# Editing a nanobody against a bacterial globin domain-containing protein

The target was a globin domain-containing protein from bacteria, and the sequence shown may be just one domain of it.

Target sequence: MALNVELLQSSFALVAPRADELADYFYDRLFSDFPAVVPLFDAVEMPEQKKKLLASLKLVVENLRRPDVLESALKDMGLRHVDYGAREEHYPAVGQTLLKSLAHVAGDAWNPELTDAWAEAYSVVADLMLAGAEEVVVA

Starting nanobody, numbered sequentially along the chain: QVQLVESGGGLVQPGGSLRLSCAASRSLGSEYDVGWYRQAPGKERESVASHLYRGRTEYADSVKGRFTISRDNAKNTVYLQMNSLKPEDTAVYYCTTYNIYTLEESWGQGTQVTVSS

Predicted complex (target, then binder):
Amino acid sequence: MALNVELLQSSFALVAPRADELADYFYDRLFSDFPAVVPLFDAVEMPEQKKKLLASLKLVVENLRRPDVLESALKDMGLRHVDYGAREEHYPAVGQTLLKSLAHVAGDAWNPELTDAWAEAYSVVADLMLAGAEEVVVA
Amino acid sequence: QVQLVESGGGLVQPGGSLRLSCAASRSLGSEYDVGWYRQAPGKERESVASHLYRGRTEYADSVKGRFTISRDNAKNTVYLQMNSLKPEDTAVYYCTTYNIYTLEESWGQGTQVTVSS
């Protein structure tokens, strides 16, 4: 696992001043592209969900050099998402939407190297979250 | 872009075995689905074997029980073990990758497999 920490952190710094735009675009695209996930958000306050998304991204980016902290936090997050109804098939939809959202907000600053770096980063995030969800099932 | 180079093809007699290898130019993590396609002369390209999201494998009916796809992430290599080969397995075999988050698809140049007496 060899994430490009410098590239991930520098690109997130470009997007961070427009975090509200990122979160708005993310959920607009997610619900438009993947209408099957909409019911998972029926009882959710969307402004609060947007804050959680941004806090989760910040947590990941800030702890890329702290694999023990990151692993623990993501496994706990994955466990909580089981209670929300999230399934493994939902993670590609979220990942695809996240990449589109980052590229949209970053505009001309976005390039294929960033796309690849963030796809790899998200795959690690998803793997850890799914591992956390699976640990509860194995008693 | 992922560059893919296939090897291990050749001439083999019916009932024989071959192991195809596909070297990737970068690490293939869980973001990549990988697979093998083949194309015989005058026929359409067909999927042979896939190693998909969360480790699910799928095979064409014509190769089930005879072919096995695997991947070695330490070597950035995808394999196709081909047993009990038949003349109808004669084709050019292509290694493929698909990034499930970026939707980018990559293909190798192919390696010839010929099953003949």
């Amino acid at each position: 696992m060899a994430l490009n920490v410098e590239l991930l952190q520098s690109s997130f710094a470009l997007v961070a001043p427009r975090a509200d735009e990122l979160a708005d675009y993310f959920y607009d695209r997610l619900f438009s592209d993947f209408p099957a996930v909409v019911p998972l958000f029926d009882a959710v306050e969307m402004p609060e969900q947007k804050k959680k998304l941004l806090a989760s991204l910040k947590l990941v980016v800030e702890n890329l050099r702290r694999p023990d902290v990151l692993e623990s936090a993501l496994k706990d997050m994955g466990l909580r998402h089981v209670d929300y109804g999230a399934r493994e098939e939902h993670y590609p939809a979220v990942g695809q939407t996240l990449l589109k959202s980052l590229a949209h907000v970053a505009g001309d600053a976005w390039n294929p190297e960033l796309t690849d770096a963030w796809a790899e980063a998200y795959s690690v995030v998803a793997d850890l979250m799914l591992a956390g969800a699976e640990e509860v099932v194995v008693a | 872009q992922v560059q893919l180079v296939e090897s291990g093809g050749g001439l083999v007699q019916p009932g024989g075995s071959l192991r195809l290898s596909c070297a990737a130019s970068r690490s293939l993590g869980s973001e990549y689905d990988v697979g093998w396609y083949r194309q015989a002369p005058g026929k359409e390209r067909e999927s042979v074997a896939s190693h998909l999201y969360r480790g699910r494998t799928e095979y064409a009916d014509s190769v089930k029980g005879r072919f096995t796809i695997s991947r070695d992430n330490a070597k950035n290599t995808v394999y196709l073990q081909m047993n009990s080969l038949k003349p109808e397995d004669t084709a050019v075999y292509y290694c493929t990758t698909y990034n499930i988050y970026t939707l980018e698809e990559s293909w190798g140049q192919g390696t010839q497999v010929t099953v003949s007496s």

Every structure and binding outcome described here came from computation, and none was measured in an experiment.

## Step 1: E31Y

The E31Y variant was predicted to keep roughly the affinity of its parent, the best design so far. The binder's Glu31, in CDR1, had packed against the target's Ser123 and hydrogen bonded to it, but it also sat near the like-charged Glu120. Tyrosine removed that repulsion and laid its ring against the target's Ala119, Glu120 and Ser123, although the hydrogen bond was lost.

Elsewhere, the binder's Ile100 came to rest on the target's Pro92, and the binder's Glu104 was no longer close to the target's Asp116. However, binder residues Ser30 and Tyr53 lost their hydrogen bonds to the target's Asp127 and Glu88 backbone, respectively. The gains and losses may simply have cancelled, and the starting design remained the parent.

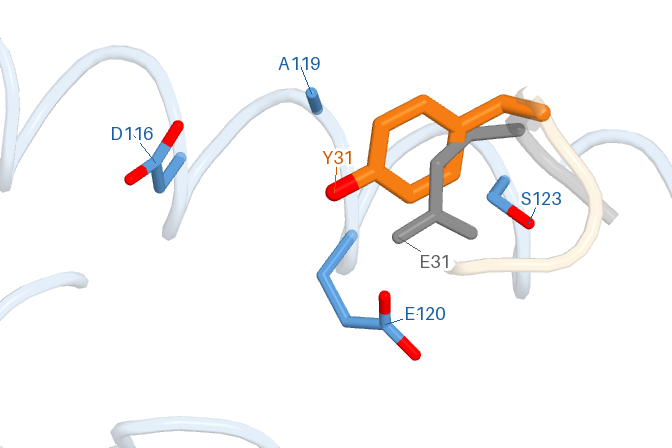
E31Y near Asp116, Ala119, Glu120 and Ser123, with the old side chain in gray, the new one in orange and the target's residues in blue. Only one of the repeated predictions is pictured each time, with dashes for its possible hydrogen bonds; only those that persist from model to model count as bonds in the text.

## Step 2: N99Y

Predicted binding to the target fell sharply after N99Y. The binder's Asn99, in CDR3, had only grazed the target's Ala119, and the tyrosine variant could not be placed on the target with confidence. So light a contact does not explain so large a loss. The ring may have been too bulky for the space, or asparagine may have helped to shape the loop. The edit was dropped.

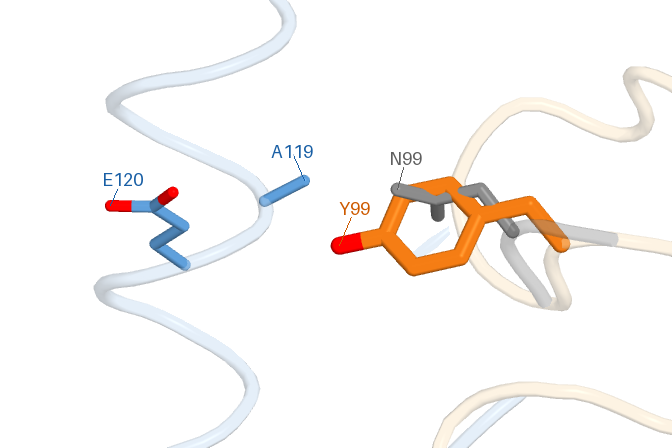
N99Y beside the target's Ala119 and Glu120.

## Step 3: R54K

Once R54K was introduced, the nanobody became a far weaker binder in the predictions. Its Arg54, in CDR2, had formed salt bridges with the target's Glu88 and Glu134 while packing against Glu88 and Leu130. With lysine, no reliable binding mode emerged.

Lysine keeps the positive charge, but it ends in a compact amino group, whereas arginine's broad, flat guanidinium can donate hydrogen bonds in several directions. Charge alone was apparently not enough to span the two glutamates, and the parent kept its arginine.

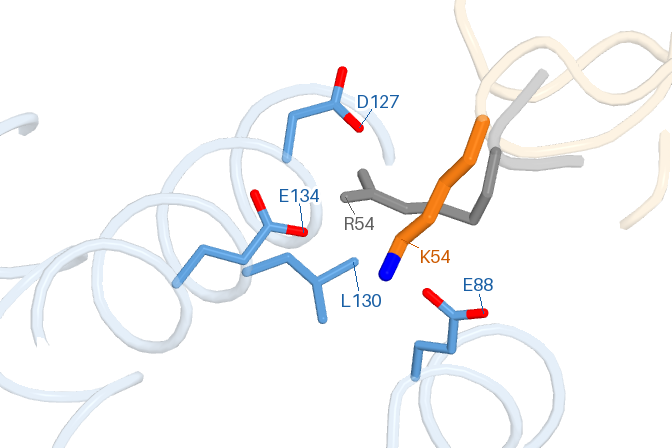
R54K laid onto the parent's pose, with the target's Glu88, Asp127, Leu130 and Glu134.

## Step 4: R54N

The R54N variant was predicted to lose much of its affinity and was set aside. Asparagine is polar, but it is short and neutral, so it could not replace the salt bridges to the target's Glu88 and Glu134 and was unlikely to cover Leu130 as arginine had. Its position on the target was too uncertain for new contacts to be read.

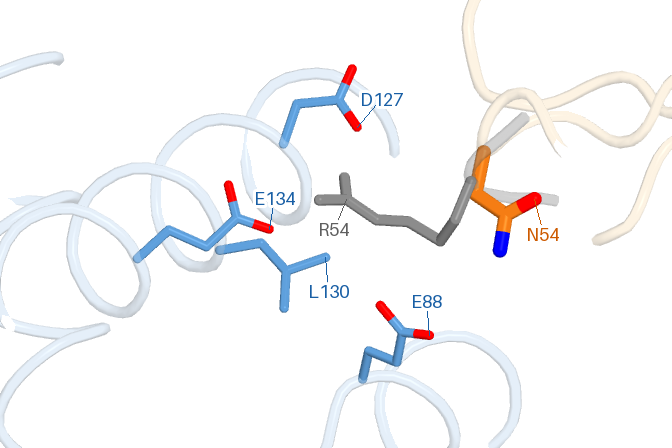
R54N superimposed on the parent's pose, near the target's Glu88, Asp127, Leu130 and Glu134.

## Step 5: Y101R

After Y101R, computed binding was greatly reduced. The binder's Tyr101, in CDR3, had nestled against the target's Pro92, Gly95, Tyr122 and Ser123. Glycine has no side chain, so it can leave a hollow on a helix that suits a flat ring. Arginine offered a flexible, charged group to this uncharged patch, which may be why no convincing complex formed. The parent was unchanged.

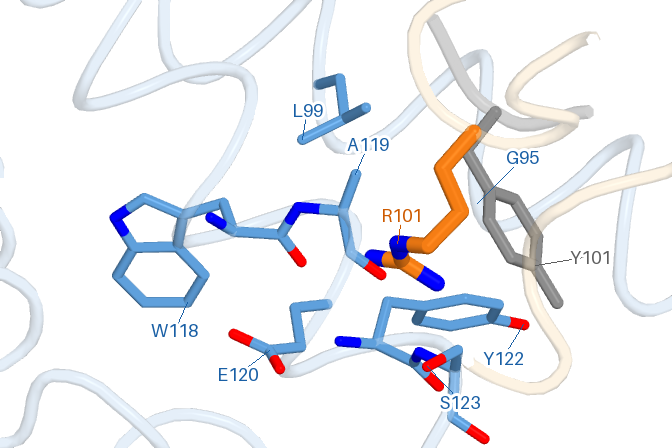
Y101R on the parent's pose, among the target's Gly95, Leu99, Trp118, Ala119, Glu120, Tyr122 and Ser123.

## Step 6: E104L

With E104L in place, the nanobody was expected to bind far more weakly. Its Glu104, in CDR3, had lain close to the target's Asp116, a pairing of like charges that leucine would remove. Yet the variant had no dependable bound structure and was discarded.

The contacts did not account for this result. The glutamate may have supported the loop's conformation, or a greasy side chain may have suited this polar spot poorly. An apparent charge clash is not always safe to remove.

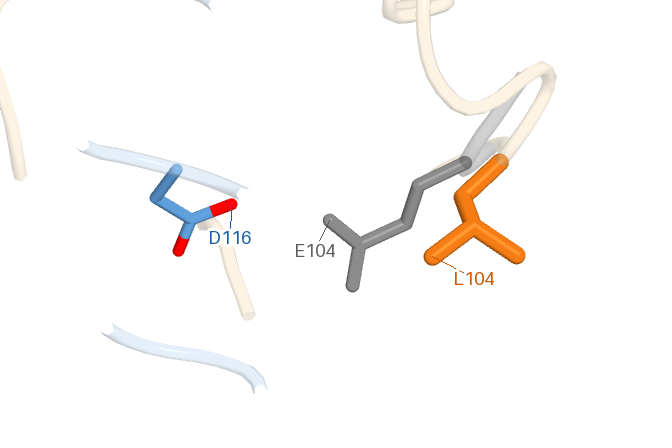
E104L on the parent's pose, next to the target's Asp116.

## Step 7: R54S

The R54S variant showed a large drop in predicted affinity and was not kept. Serine has neither the charge to pair with the target's Glu88 and Glu134 nor the length to lie along Leu130. As with lysine and asparagine, the complex could not be modelled confidently, which suggested that arginine's reach and head group mattered together.

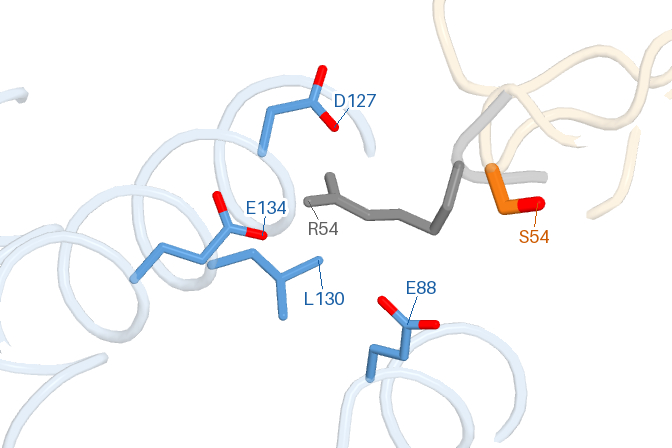
R54S laid onto the parent's pose, with the target's Glu88, Asp127, Leu130 and Glu134.

## Step 8: I100T

Modelled binding after I100T was much weaker. The binder's Ile100, in CDR3, had hydrogen bonded to the target's Gln96 through its backbone. Threonine has the same backbone and a similarly branched side chain, so that bond alone did not explain why the variant found no trustworthy pose. Isoleucine's larger, nonpolar side chain may have helped hold the loop in place near the target's Pro92. It was retained.

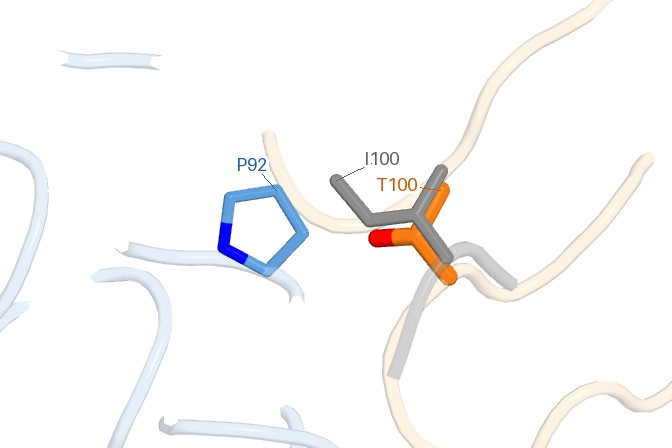
I100T on the parent's pose, near the target's Pro92.

## Step 9: Y101E

Once Y101E was made, the nanobody became a much poorer predicted binder, and the edit was rejected. The ring that had covered the target's Pro92, Gly95, Tyr122 and Ser123 gave way to a carboxylate, and no clear binding mode remained. Burying a charge without a partner is costly. Since both charge signs had now fared badly here, the missing ring was a plausible common cause.

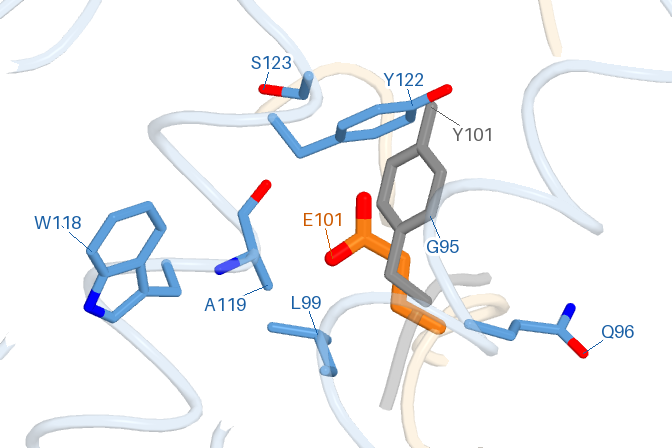
Y101E on the parent's pose, among the target's Gly95, Gln96, Leu99, Trp118, Ala119, Tyr122 and Ser123.

## Step 10: R26Y

The R26Y variant was computed to lose a great deal of affinity. The binder's Arg26, in CDR1, had formed a salt bridge with the target's Asp116, on an acidic stretch that also carries Glu120. Tyrosine supplies bulk and a hydroxyl but no positive charge, which probably made it a poor partner for that surface. The variant could not be docked convincingly and went no further.

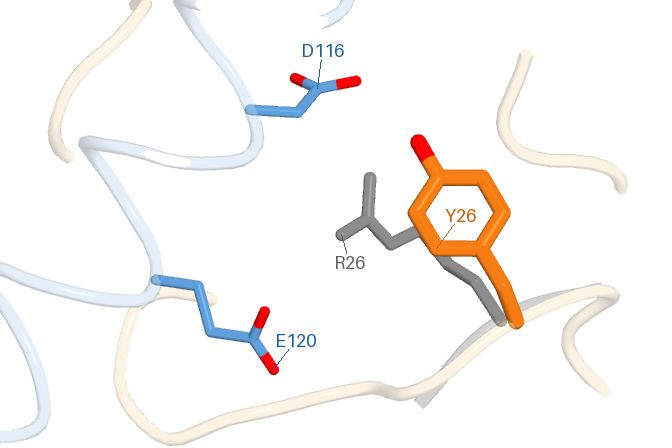
R26Y superimposed on the parent's pose, with the target's Asp116 and Glu120.

## Step 11: R26S

Predicted binding also dropped steeply after R26S. Serine could not reproduce the salt bridge to the target's Asp116, and the variant's placement was again uncertain. A large neutral residue and a small one had given the same result, pointing to the lost charge more than to crowding. Arg26 stayed in the parent.

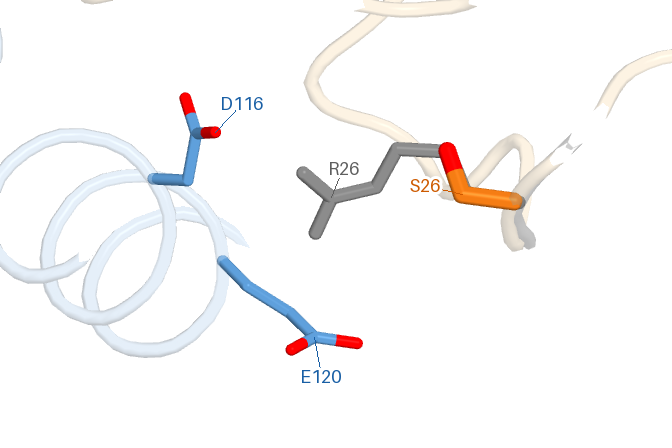
R26S laid onto the parent's pose, near the target's Asp116 and Glu120.

## Step 12: Y53W

Once Y53W was introduced, the nanobody became a tighter binder in the predictions. Its Tyr53, in CDR2, had packed against the target's Glu88 and Pro92 and hydrogen bonded to the Glu88 backbone. Tryptophan gave up that bond but kept both packing contacts and extended them to the target's Tyr91 and Leu130.

The larger ring system seemed to cover this mostly nonpolar patch well enough to outweigh the lost hydrogen bond. The Y53W variant became the new parent.

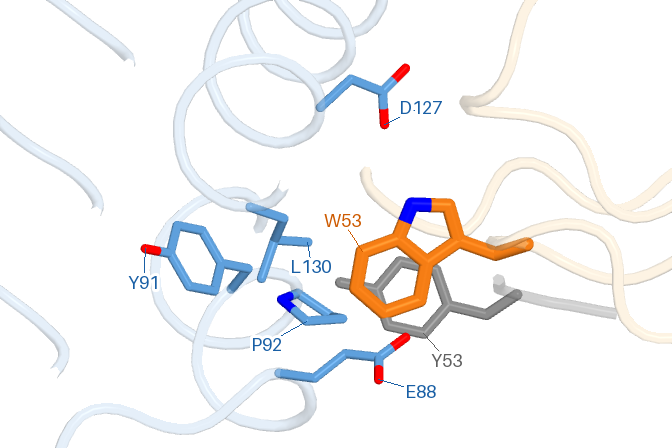
Y53W with the target's Glu88, Tyr91, Pro92, Asp127 and Leu130.

## Step 13: R54N on the Trp53 parent

The R54N variant of the new parent was predicted to lose affinity heavily. The binder's Arg54 had still been bridging the target's Glu88 and Glu134 and resting on Leu130, and asparagine again left no credible complex. The added packing from neighboring Trp53 apparently could not stand in for those interactions, so the edit was dropped.

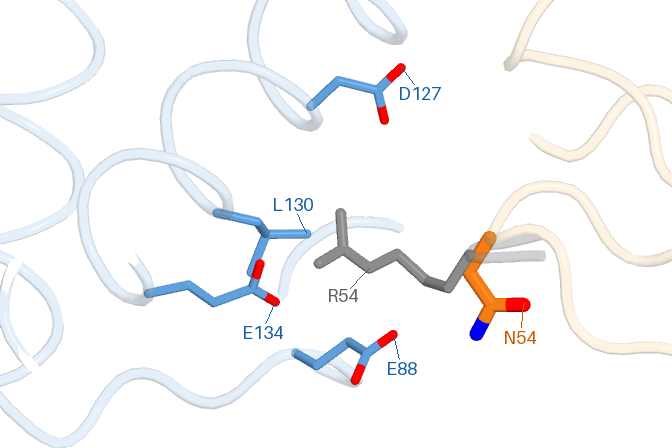
R54N on the parent's pose, with the target's Glu88, Asp127, Leu130 and Glu134.

## Step 14: Y101N

After Y101N, computed binding was far below the parent's. Asparagine carries no charge, yet it too yielded no well-defined complex. It is much smaller than tyrosine and probably left the patch around the target's Pro92, Gly95, Tyr122 and Ser123 unfilled. This strengthened the inference that the ring itself mattered, and Tyr101 was kept.

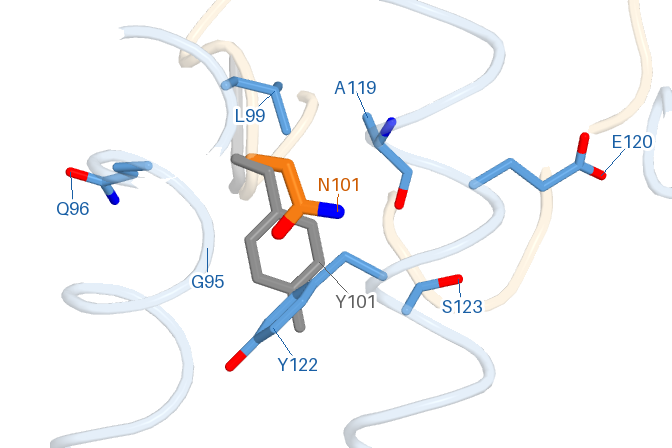
Y101N on the parent's pose, among the target's Gly95, Gln96, Leu99, Ala119, Glu120, Tyr122 and Ser123.

## Step 15: R54S on the Trp53 parent

With R54S added, the nanobody was again modelled as a far weaker binder. Serine could offer neither salt bridges to the target's Glu88 and Glu134 nor much packing on Leu130, and no reliable pose was found. The need for arginine thus appeared to hold beside either tyrosine or tryptophan. The parent did not change.

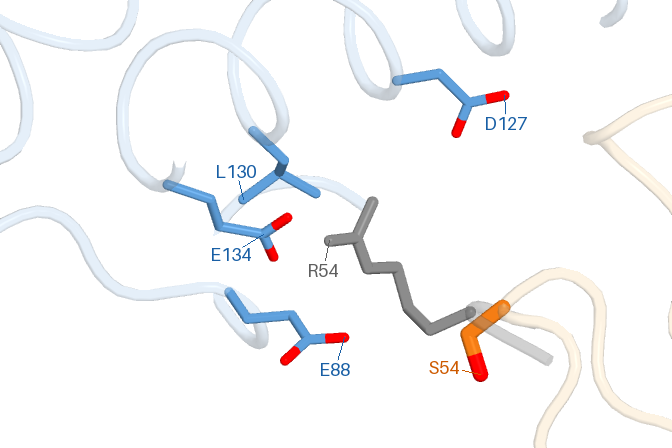
R54S superimposed on the parent's pose, near the target's Glu88, Asp127, Leu130 and Glu134.

## Step 16: Y98R

The Y98R variant was predicted to gain affinity for the target. Neither tyrosine nor arginine at this CDR3 position touched the target consistently, so direct contacts did not explain the gain. A positive charge might have complemented the acidic target surface from a distance, or the edit might have steadied the loop, but both ideas are conjecture. Y98R was carried forward alongside Y53W.

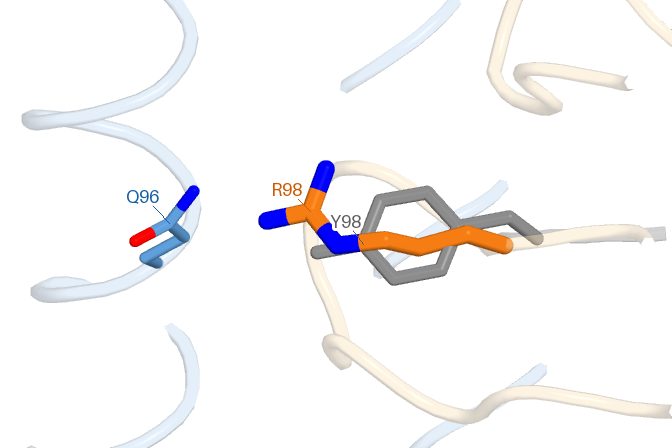
Y98R with the target's Gln96.

## Step 17: E31Q

Predicted binding to the target improved after E31Q. In this parent, the binder's Glu31 had packed on the target's Ser123 without hydrogen bonding to it, and had remained near the like-charged Glu120. Glutamine, similar in shape but neutral, kept the packing, removed the repulsion and formed a hydrogen bond to Ser123. The binder's Arg26 lost its salt bridge with the target's Asp116 and paired with Glu120 instead.

Tyrosine had also removed the charge in step 1, without a net benefit, so glutamine's advantage may have come from combining neutrality with the hydrogen bond. E31Q joined the parent.

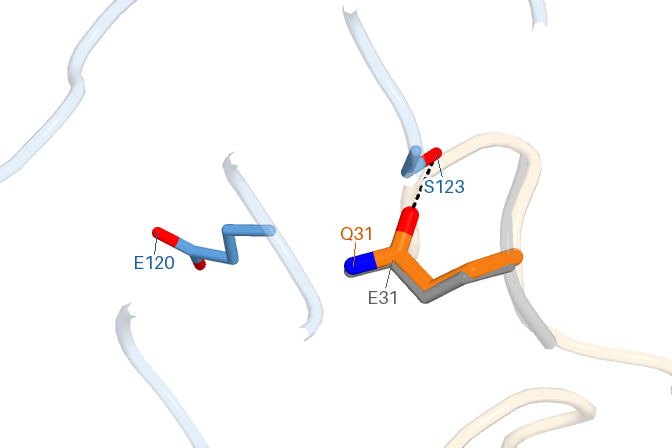
E31Q beside the target's Glu120 and Ser123.

## Step 18: Q31H

Once Q31H was introduced, the nanobody became a weaker binder by prediction. Histidine still packed against the target's Ser123 but did not hydrogen bond to it as glutamine had. Elsewhere, the binder's Ile100 gained contact with the target's Pro92, while its Trp53 lost contact with the target's Glu88. The stiffer ring may have been less able to aim a polar group at Ser123, and Gln31 was retained.

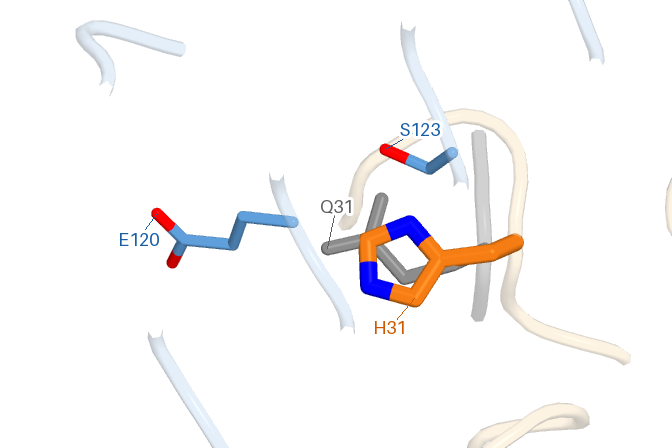
Q31H beside the target's Glu120 and Ser123.

## The final design

The best design overall came from step 17 and carried Y53W, Y98R and E31Q. It was predicted to bind far better than the starting nanobody, although confidence in its modelled interface was only moderate.

Final sequence: QVQLVESGGGLVQPGGSLRLSCAASRSLGSQYDVGWYRQAPGKERESVASHLWRGRTEYADSVKGRFTISRDNAKNTVYLQMNSLKPEDTAVYYCTTRNIYTLEESWGQGTQVTVSS

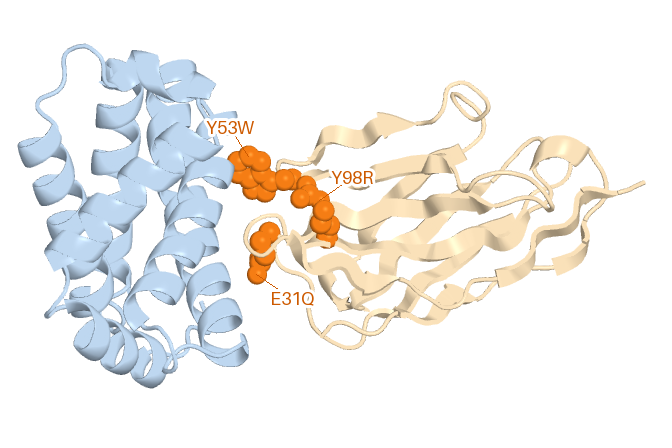
The whole final complex, with the target in pale blue, the binder in pale orange and the side chains that differ from the start as orange spheres.

## What the predictions favor against this target

The predictions favored aromatic rings on the target's helical face, flanked by arginines at its acidic edges. Binder position 101 did best with tyrosine, against the target's Pro92, Gly95, Tyr122 and Ser123. Position 53 preferred tryptophan, which reached the target's Tyr91 and Leu130. The binder's Arg54 bridged the target's Glu88 and Glu134, and its Arg26 paired with the target's Asp116 or Glu120.

At binder position 31, the preference was for a neutral side chain able to hydrogen bond to the target's Ser123, as glutamine did. The binder's Ser30 added hydrogen bonds to the target's Ser123 and Asp127. In CDR3, the Ile100 backbone and Leu103 engaged the target's Gln96, Thr102 rested on the target's Thr115, and arginine was favored at position 98 without any steady contact.

The predictions argued against neutral residues at binder position 26, even lysine at 54, and charged or small polar residues at 101. They also disfavored tyrosine at 99, threonine at 100 and leucine at 104, so CDR3 residues deserve caution even when their side chains seem to offer the target little.